Tuning a nanobody against a CobQ/CobB/MinD/ParA domain protein

The target was a CobQ/CobB/MinD/ParA nucleotide binding domain-containing protein from Actinomycetes, possibly a single domain of it. The site lay along an acidic helix, the end of a second helix, and the loops and strand beside them.

Target sequence: MLTSIAFANLKPGTGKTTTAVLTAYALYLRGWPVTLADCDPAGSALAWSDEVGGFPFDVVGLPTKDAGRRLPKIARDTIAVADTPQAEDHGAIVRSVLREVDETTITVAPSTIEIERTSGIADLLEEVAEVRRAPGRVAVLLNRVVGSARSGRDAREALVGLGYEVLGPEIPRREVYALAYGAVPRIAPGDPFDLLAEAYLKRAGLPMTGPAEVSA

The starting binder, a 124-residue nanobody: QVQLVESGGGLVQAGGSLRLSCAASERLYYGYRMGWFRQAPGKEREFVAAIRLLGGKTDYADSVKGRFTISRDNNKNTISLQMNSLKPEDTAVYYCAAGRARRDPYVPENYEHWGQGTQVTVSS

In silico complex, binder last:
């Protein structure tokens, strides 16, 4: 794997699957080879790919407790993006993936309840840390940010106060993202997901443009 | 190797306040906690307070609850211990420590890194 990114949360409703798919697309559109691992037994990312006639990168179902062990071979020579199930319901799958990936991203909406509930995912991350060979990276992605800068700033400050690294890019609450499932993703340069892909490439020490774009 | 350096110790009258700090030489792994132990002459080292580096969950010894507050500076690899309503029995060398967050915070052997200690003396 060139690098690996897992999207995780404790509970449903944070936009994790949409975030994983659009991030994979944004990396692909920058010319990187991508593998999207659908580790959720619900299979939503895989179903989305089928609905649109296939994504232009590999999508592989891995809803098993050995997903992390299998991921390096399946995603060989690509950027791996893993969509994990809710840790509350499928902790064995989530732990397996989080033991393997270089980057764990926690999707959080900017509300007091969502921020307070991060304690459960912190416990899971600490448990994984006991068994990892290397520490890996952990960061929060603020999702569904309303245009008011106040709530986003307050959430960021609270999460930093709890010890989280918070990614610079934020995903705004937009109808296009809420309705994205089942449609072909459209990500222009400068889109929030394009900026997020740029952030992941910088964190991994990879070029902003992959080898495929150079051939054009 | 991580180095822990305490500061802020000193002499204070009973009922007074003091703030200890502990700086780590590098950012600790997110699966760690940092905390404080203390040791009075002729006594065993005892747990005072600890804070998890992820999520900020705290633990306190019963003898200091309500009087001491542990906190962290997220940008400087530093924790602090605000000590209020100090008593002569709080007189000790205070040690900063760091260890894995999933281990019992009360057990000194669960801490992998230790500071040199700072003296706190509470006079009558």
């Amino acid at each position: 794997m060139l690098t690996s990114i897992a999207f995780a949360n404790l509970k449903p409703g944070t936009g994790k699957t949409t975030t994983a798919v659009l991030t994979a697309y944004a990396l692909y559109l920058r010319g990187w080879p991508v593998t999207l691992a659908d580790c959720d037994p619900a299979g939503s990312a895989l179903a989305w790919s089928d609905e649109v006639g296939g994504f232009p990168f590999d999508v592989v179902g891995l809803p098993t407790k050995d997903a992390g062990r299998r991921l390096p071979k399946i995603a060989r020579d690509t950027i791996a993006v893993a969509d994990t199930p809710q840790a509350e319901d499928h902790g064995a799958i989530v732990r397996s993936v989080l033991r393997e990936v270089d980057e764990t991203t926690i999707t959080v909406a900017p509300s007091t309840i969502e921020i307070e509930r991060t304690s459960g995912i912190a416990d899971l991350l600490e448990e994984v840390a006991e068994v990892r060979r290397a520490p890996g990276r952990v960061a929060v992605l603020l999702n569904r940010v309303v245009g008011s800068a106040r709530s986003g700033r307050d959430a960021r400050e609270a999460l930093v106060g709890l010890g989280y690294e918070v990614l610079g890019p934020e995903i705004p609450r937009r109808e296009v993202y809420a309705l994205a499932y089942g449609a072909v993703p459209r990500i222009a340069p400068g889109d929030p997901f394009d900026l997020l892909a740029e952030a992941y490439l910088k964190r991994a020490g990879l070029p902003m443009t992959g080898p495929a774009e150079v051939s054009a | 190797q991580v180095q822990l350096v305490e500061s802020g110790g000193g002499l204070v009258q009973a009922g007074g306040s003091l703030r200890l700090s502990c700086a780590a030489s590098e950012r600790l792994y997110y699966g760690y906690r940092m905390g404080w132990f203390r040791q009075a002459p002729g006594k065993e080292r005892e747990f005072v307070a600890a804070i998890r580096l992820l999520g900020g969950k705290t633990d306190y010894a019963d003898s200091v609850k309500g009087r001491f507050t542990i906190s962290r500076d997220n940008n400087k690899n530093t924790i602090s211990l605000q000590m209020n309503s100090l008593k002569p029995e709080d007189t000790a060398v205070y040690y900063c420590a760091a260890g894995r967050a999933r281990r019992d915070p009360y057990v000194p052997e669960n801490y992998e890194h230790w500071g040199q200690g700072t003296q706190v003396t509470v006079s009558s």

All structures and binding effects described here were inferred by computation, not observed. Residues are numbered sequentially along each chain, not by an antibody scheme.

In the starting model, all three of the binder's variable loops met the target. CDR1 laid Tyr29 and Tyr30 on a nonpolar patch formed by target Leu125, Ala129, Pro135 and Val138. CDR2 paired Arg52 with target Asp123 and Glu126 and packed Leu54 nearby, while CDR3 covered target Glu126, Glu127 and Glu130. From the framework, Asn74 hydrogen-bonded to the backbone of target Val160. Each candidate was made from the best design so far, called the parent, and compared with it.

The first candidate was G31F/A101K. Binder Gly31 in CDR1 only grazed target Glu126 and Ala129, and Ala101 in CDR3 rested against Glu126. With G31F/A101K, the binder was predicted to bind far less tightly, and it could not be placed reliably on the target. Two large side chains may have crowded the helix, though their effects could not be separated. The parent was kept.

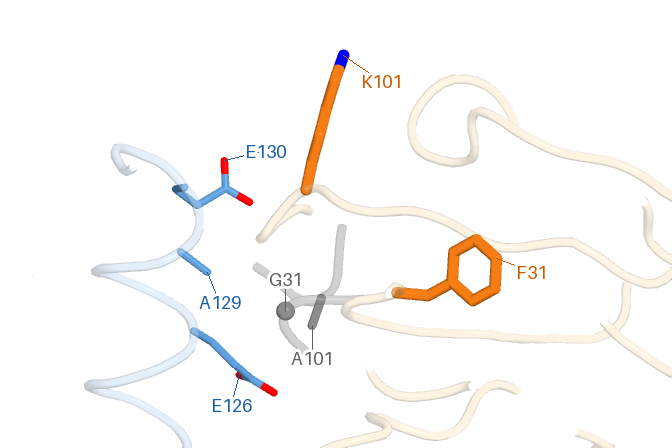
G31F/A101K laid onto the parent's pose near target Glu126, Ala129 and Glu130, with old side chains gray, new ones orange and target residues blue. Dashes in these pictures mark polar contacts in a single prediction; the description keeps to bonds found in a majority of the models.

Next came Y30R/R100W. Binder Tyr30 lay against target Leu125, Ala129 and Val138, and Arg100 in CDR3 against target Glu130. The modelled interface after Y30R/R100W was far less stable, with no dependable binding geometry. The pair put a charge on a nonpolar patch and removed one beside an acid, and either change could have been costly. Both were dropped.

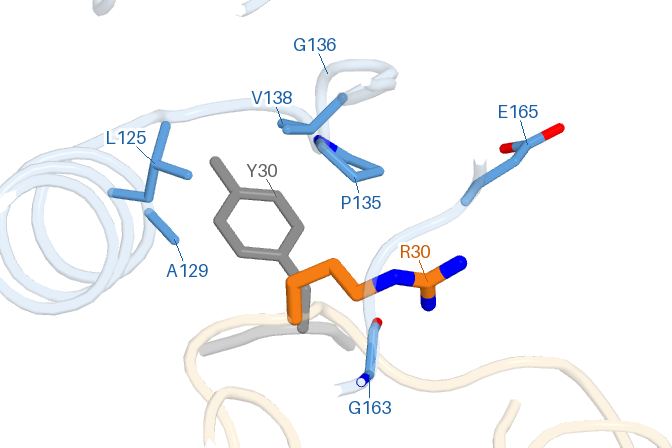
Y30R beside target Leu125, Ala129, Pro135 and Val138.

L53W altered a CDR2 leucine that made only glancing contact with target Leu162 and Gly163. Introduced into the binder, it gave a lower predicted affinity and was set aside. No convincing complex emerged, so the contacts offered no explanation, although tryptophan may simply have been too bulky for the loop.

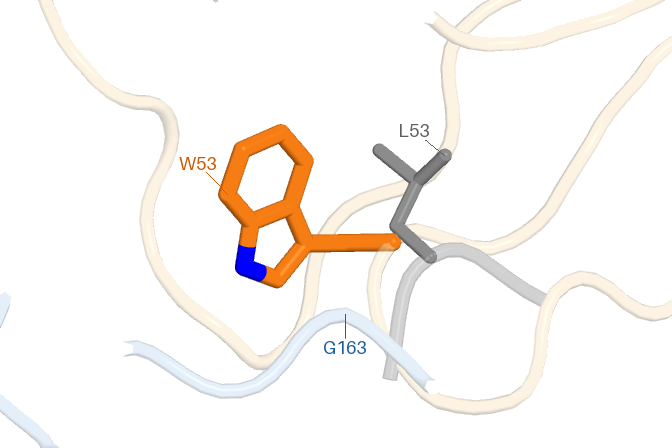
L53W beside target Gly163.

G31K/G55S replaced two binder glycines. Gly31 brushed target Glu126 and Ala129, while Gly55 in CDR2 shared a backbone hydrogen bond with target Leu162. In a word, the prediction was worse, and by a wide margin. The candidate found no settled position and was discarded. Glycine fits tight spaces and allows backbone angles that other residues resist, so either substitution might have disturbed its loop.

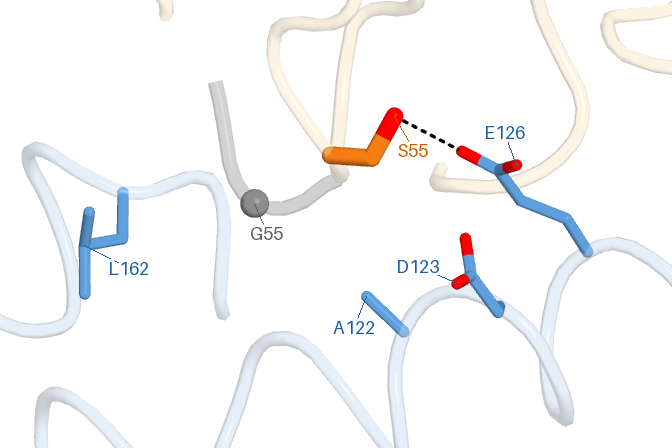
G55S among target Ala122, Asp123, Glu126 and Leu162.

Y30H/L54P changed two binder residues that both touched target Leu125. Tyr30 also reached target Ala129 and Val138, and Leu54 reached Ala122 and Tyr164. Once both mutations were in, binding was expected to fall sharply relative to the parent, which stayed in place. The model gave no trustworthy arrangement. Histidine is smaller and more polar than tyrosine, and proline shortens the side chain's reach while constraining the backbone, so hydrophobic packing probably suffered.

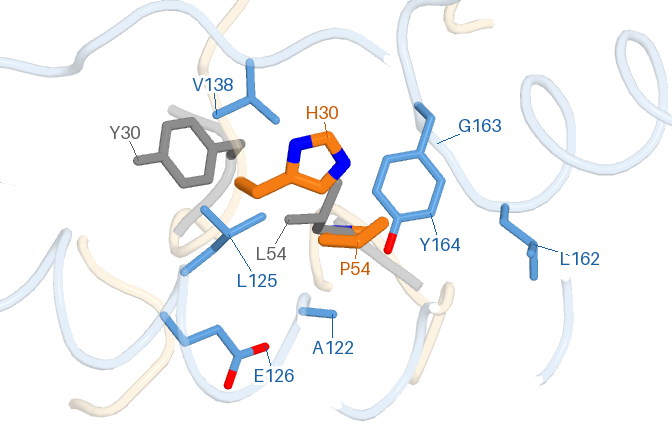
Y30H/L54P with target Ala122, Leu125, Val138 and Tyr164.

G31A added a methyl group to the CDR1 glycine that skimmed target Glu126 and Ala129. The binder with G31A was a stronger predicted hit and became the new parent. Ala31 now packed against target Glu126, which suggested that the methyl filled a small gap; it may also have steadied the loop. Phenylalanine and lysine might have overfilled that space, but each had been tested only alongside another mutation.

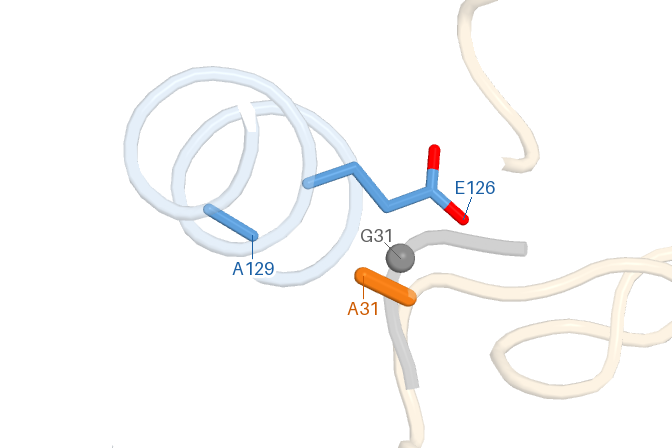
G31A beside target Glu126 and Ala129.

Y29D/R100A followed. In this parent, binder Tyr29 lay on target Ala129 and Pro135, and Arg100 formed a salt bridge with target Glu130. With Y29D/R100A, the binder was predicted to hold the target less tightly. Asp29 kept only the Pro135 contact, Ala100 hardly reached Glu130, and binder Arg103 lost its own salt bridge to that glutamate. Losing both ion pairs while adding negative charge near an acidic surface was a plausible cause. The pair was not retained.

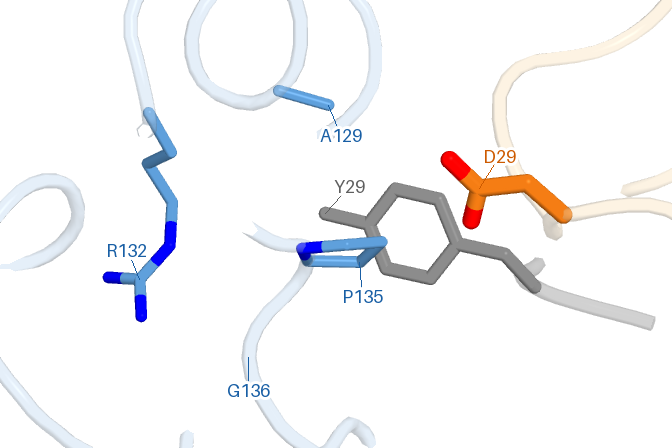
Y29D near target Ala129, Arg132, Pro135 and Gly136.

Y29S/G56A/R102F changed one residue in each loop. Binder Tyr29 contacted target Ala129 and Pro135, Gly56 scarcely met target Leu162, and Arg102 lay along target Glu126 and Glu130. The computed interface after these mutations was more stable, and all three were carried forward.

Ser29 still touched target Pro135. Ala56 packed against target Leu162 and made a backbone hydrogen bond with it, while Phe102 spread over target Glu126, Glu127 and Glu130, presumably on their nonpolar methylene groups. In CDR1, Tyr30 gained packing on Pro135 and a hydrogen bond to its backbone, and Ala31 traded Glu126 for Pro135. A closer fit in several places was the likely reason, and no single mutation could take the credit.

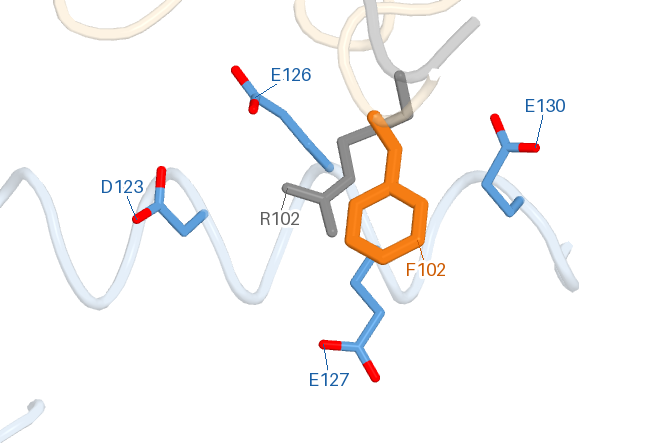
R102F with target Asp123, Glu126, Glu127 and Glu130.

K57R/Y106S changed binder Lys57 in CDR2 and Tyr106 in CDR3, neither of which had a lasting contact with the target. Introduced together, they improved the predicted affinity, and this candidate became the parent. Arg57 formed a salt bridge with target Asp123, Ser106 made no consistent contact, and the hydrogen bond from binder Tyr30 moved to the backbone of target Gly136. Arginine's longer reach and flat guanidinium group suit a carboxylate, making the new bridge an attractive explanation, though an indirect contribution from Y106S could not be excluded.

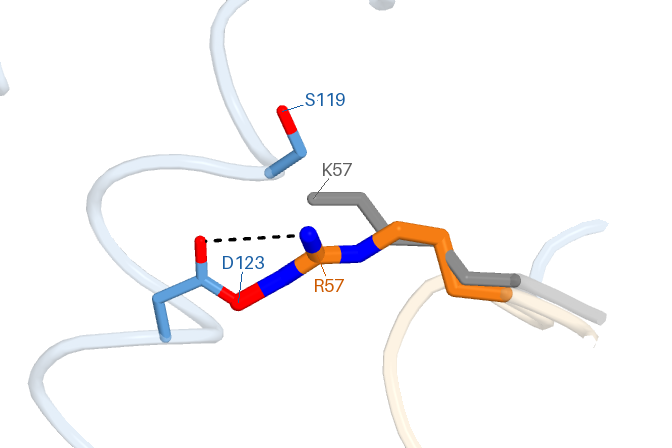
K57R near target Ser119 and Asp123.

Y30R was then tried alone. Binder Tyr30 by now packed against target Leu125, Pro135 and Val138, besides bonding to Gly136. The predicted verdict, in short, was much worse, and the parent stood. The variant could not be docked with any certainty. Here the loss belonged to position 30 alone, probably because a flexible, charged side chain was a poor substitute for an aromatic ring on nonpolar residues.

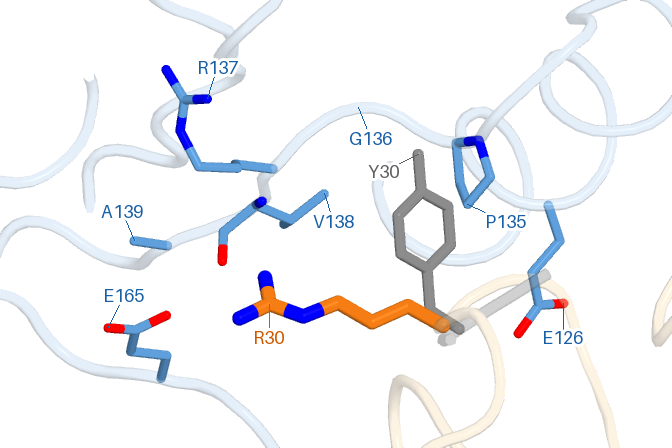
Y30R laid onto the parent's pose near target Pro135, Gly136 and Val138.

A101P replaced the CDR3 alanine that sat against target Glu126. With proline in place, binding was expected to drop far below that of the parent, so alanine stayed. Pro101 still packed against Glu126, and the contacts did not explain the loss. Proline restricts the backbone and removes its amide hydrogen, which may have strained the loop.

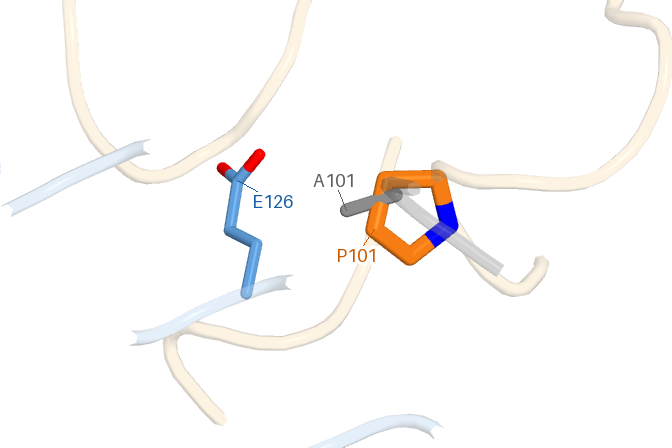
A101P beside target Glu126.

R57L/R103Y exchanged two binder arginines: Arg57, paired with target Asp123, and Arg103 in CDR3, paired with target Glu130. This binder was a far weaker predicted hit than the parent and was not kept. It had no well-defined placement on the target. Neither leucine nor tyrosine offers a positive charge, so losing salt bridges at two points along the acidic helix was a likely cause, although the share of each was unknown.

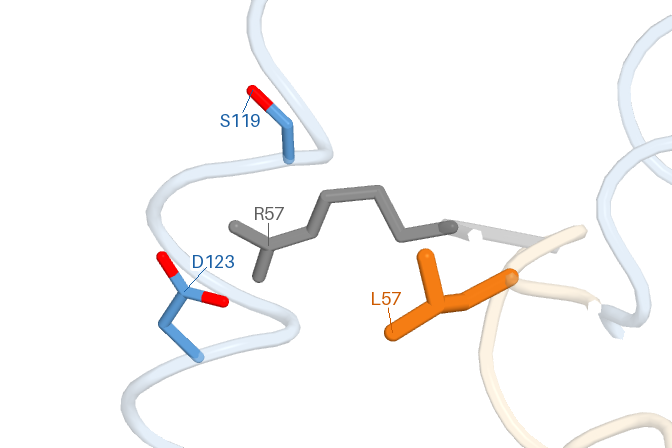
R57L near target Ser119 and Asp123.

Y30K returned to the binder tyrosine that covered target Leu125, Pro135 and Val138 and bonded to Gly136. With Y30K, the binder appeared in the model to bind far less tightly, and no reliable complex formed. Like arginine, lysine has a long aliphatic stem, but that apparently could not make up for a missing ring and a charged tip. Tyrosine was retained.

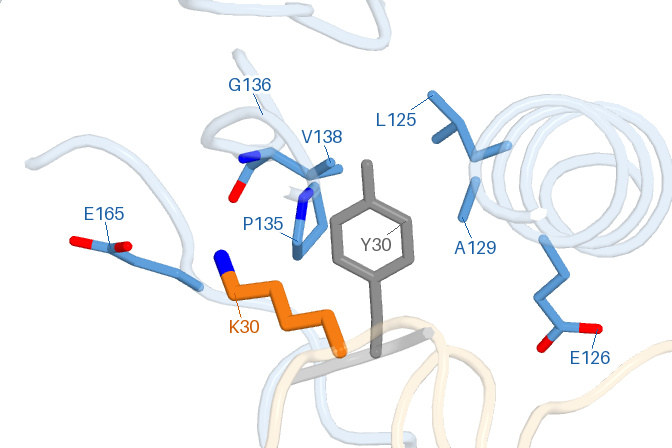
Y30K laid onto the parent's pose near target Leu125, Pro135, Gly136 and Val138.

The next candidate was S29D/R57K/F102R. Binder Ser29 touched target Pro135, Arg57 bridged to target Asp123, and Phe102 covered target Glu126, Glu127 and Glu130. The predicted interface after these mutations was much less stable, leaving the parent unchanged.

Asp29 only brushed target Ala129 and Pro135, Lys57 held no persistent contact, and Arg102 packed against just Glu126 and Glu127. Binder Tyr30 and Ala31 left Pro135 for target Ala129 and Glu126, respectively, and the bond to Gly136 disappeared. The loss may therefore have been spread over all three loops. Lysine's failure to keep the salt bridge suggested that position 57 needed arginine's shape as well as its charge.

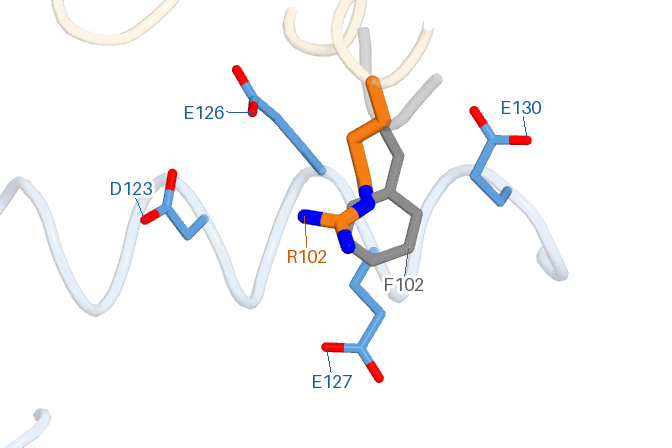
F102R with target Asp123, Glu126, Glu127 and Glu130.

Y30I/A56V introduced two branched side chains. Binder Tyr30 occupied the patch around target Leu125, Pro135 and Val138, while Ala56 packed and hydrogen-bonded with target Leu162. Together the mutations severely compromised the computed affinity and were dropped. The binder's position was left uncertain. Isoleucine is nonpolar but lacks tyrosine's ring and hydroxyl, and valine may have crowded a close backbone contact; either could have been responsible.

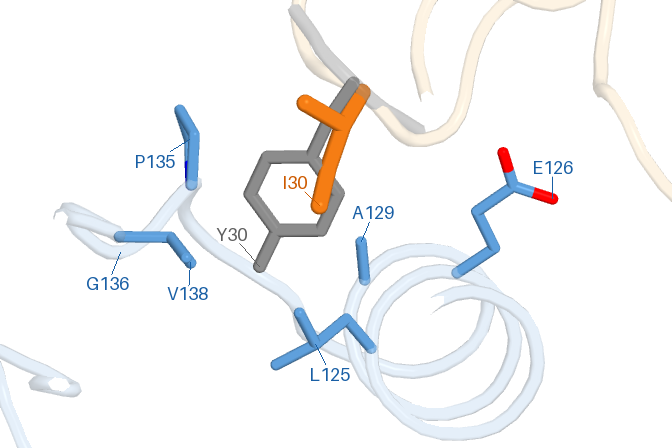
Y30I among target Leu125, Pro135, Gly136 and Val138.

G55V altered the CDR2 glycine whose backbone bonded to that of target Leu162. Summed up briefly, predicted binding was far worse, and glycine stayed. Val55 packed against target Ser119 and Ala122, and binder Arg52 gained packing on target Glu126, but position 55 lost its hydrogen bond and binder Ala56 no longer packed against Leu162. The added bulk probably displaced the loop from Leu162, a cost that the new contacts did not repay.

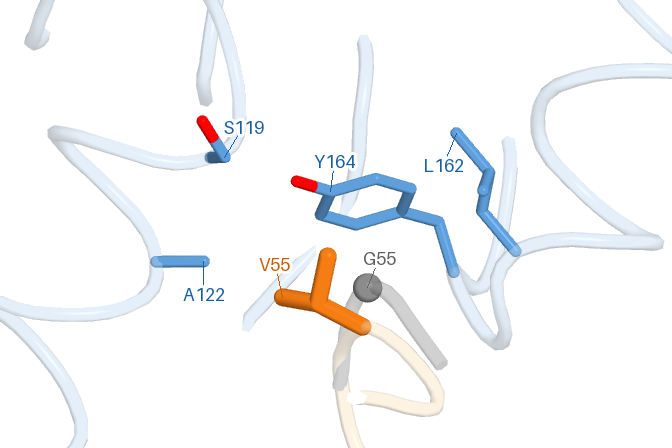
G55V with target Ser119, Ala122, Leu162 and Tyr164.

The best design overall carried Y29S/G31A/G56A/K57R/R102F/Y106S. It was predicted to bind far better than the starting nanobody, with moderate confidence in the modelled interface.

Final sequence: QVQLVESGGGLVQAGGSLRLSCAASERLSYAYRMGWFRQAPGKEREFVAAIRLLGARTDYADSVKGRFTISRDNNKNTISLQMNSLKPEDTAVYYCAAGRAFRDPSVPENYEHWGQGTQVTVSS

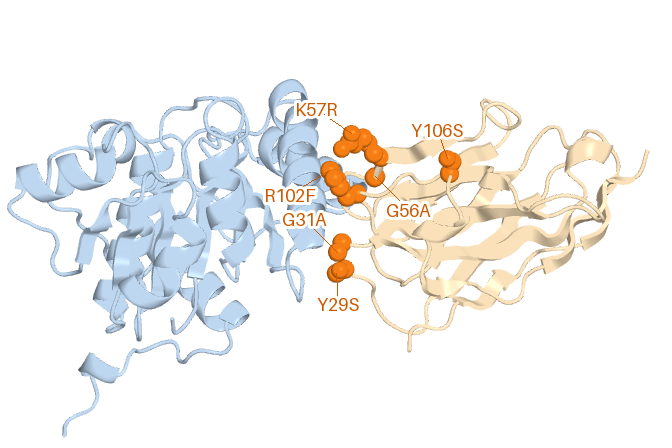
The whole final complex, with the target pale blue, the binder pale orange and the side chains that differ from the start as orange spheres.

Taken together, the predictions favored a binder that met the acidic helix with arginines: Arg52 at target Asp123 and Glu126, Arg57 at Asp123, and Arg100 and Arg103 at Glu130. Not every residue facing an acid had to be charged, since Phe102 lay across the glutamates in the best design. On the neighbouring nonpolar surface, the predictions favored binder Tyr30, with its ring for packing and its hydroxyl for hydrogen bonding, alongside the hydrophobic Leu54.

Where the chains came close, the models preferred small binder residues: alanine at 31 and 101, and Gly55 with Ala56 for backbone bonds to target Leu162. Serine sufficed at 29, and Asn74, never varied, kept its bond to target Val160. The clearest things to avoid were arginine or lysine at 30, tryptophan at 53, valine at 55 and proline at 101. Combined mutations argued, less directly, against large residues at 31, aspartate at 29 and removal of the arginines that paired with the target's acids.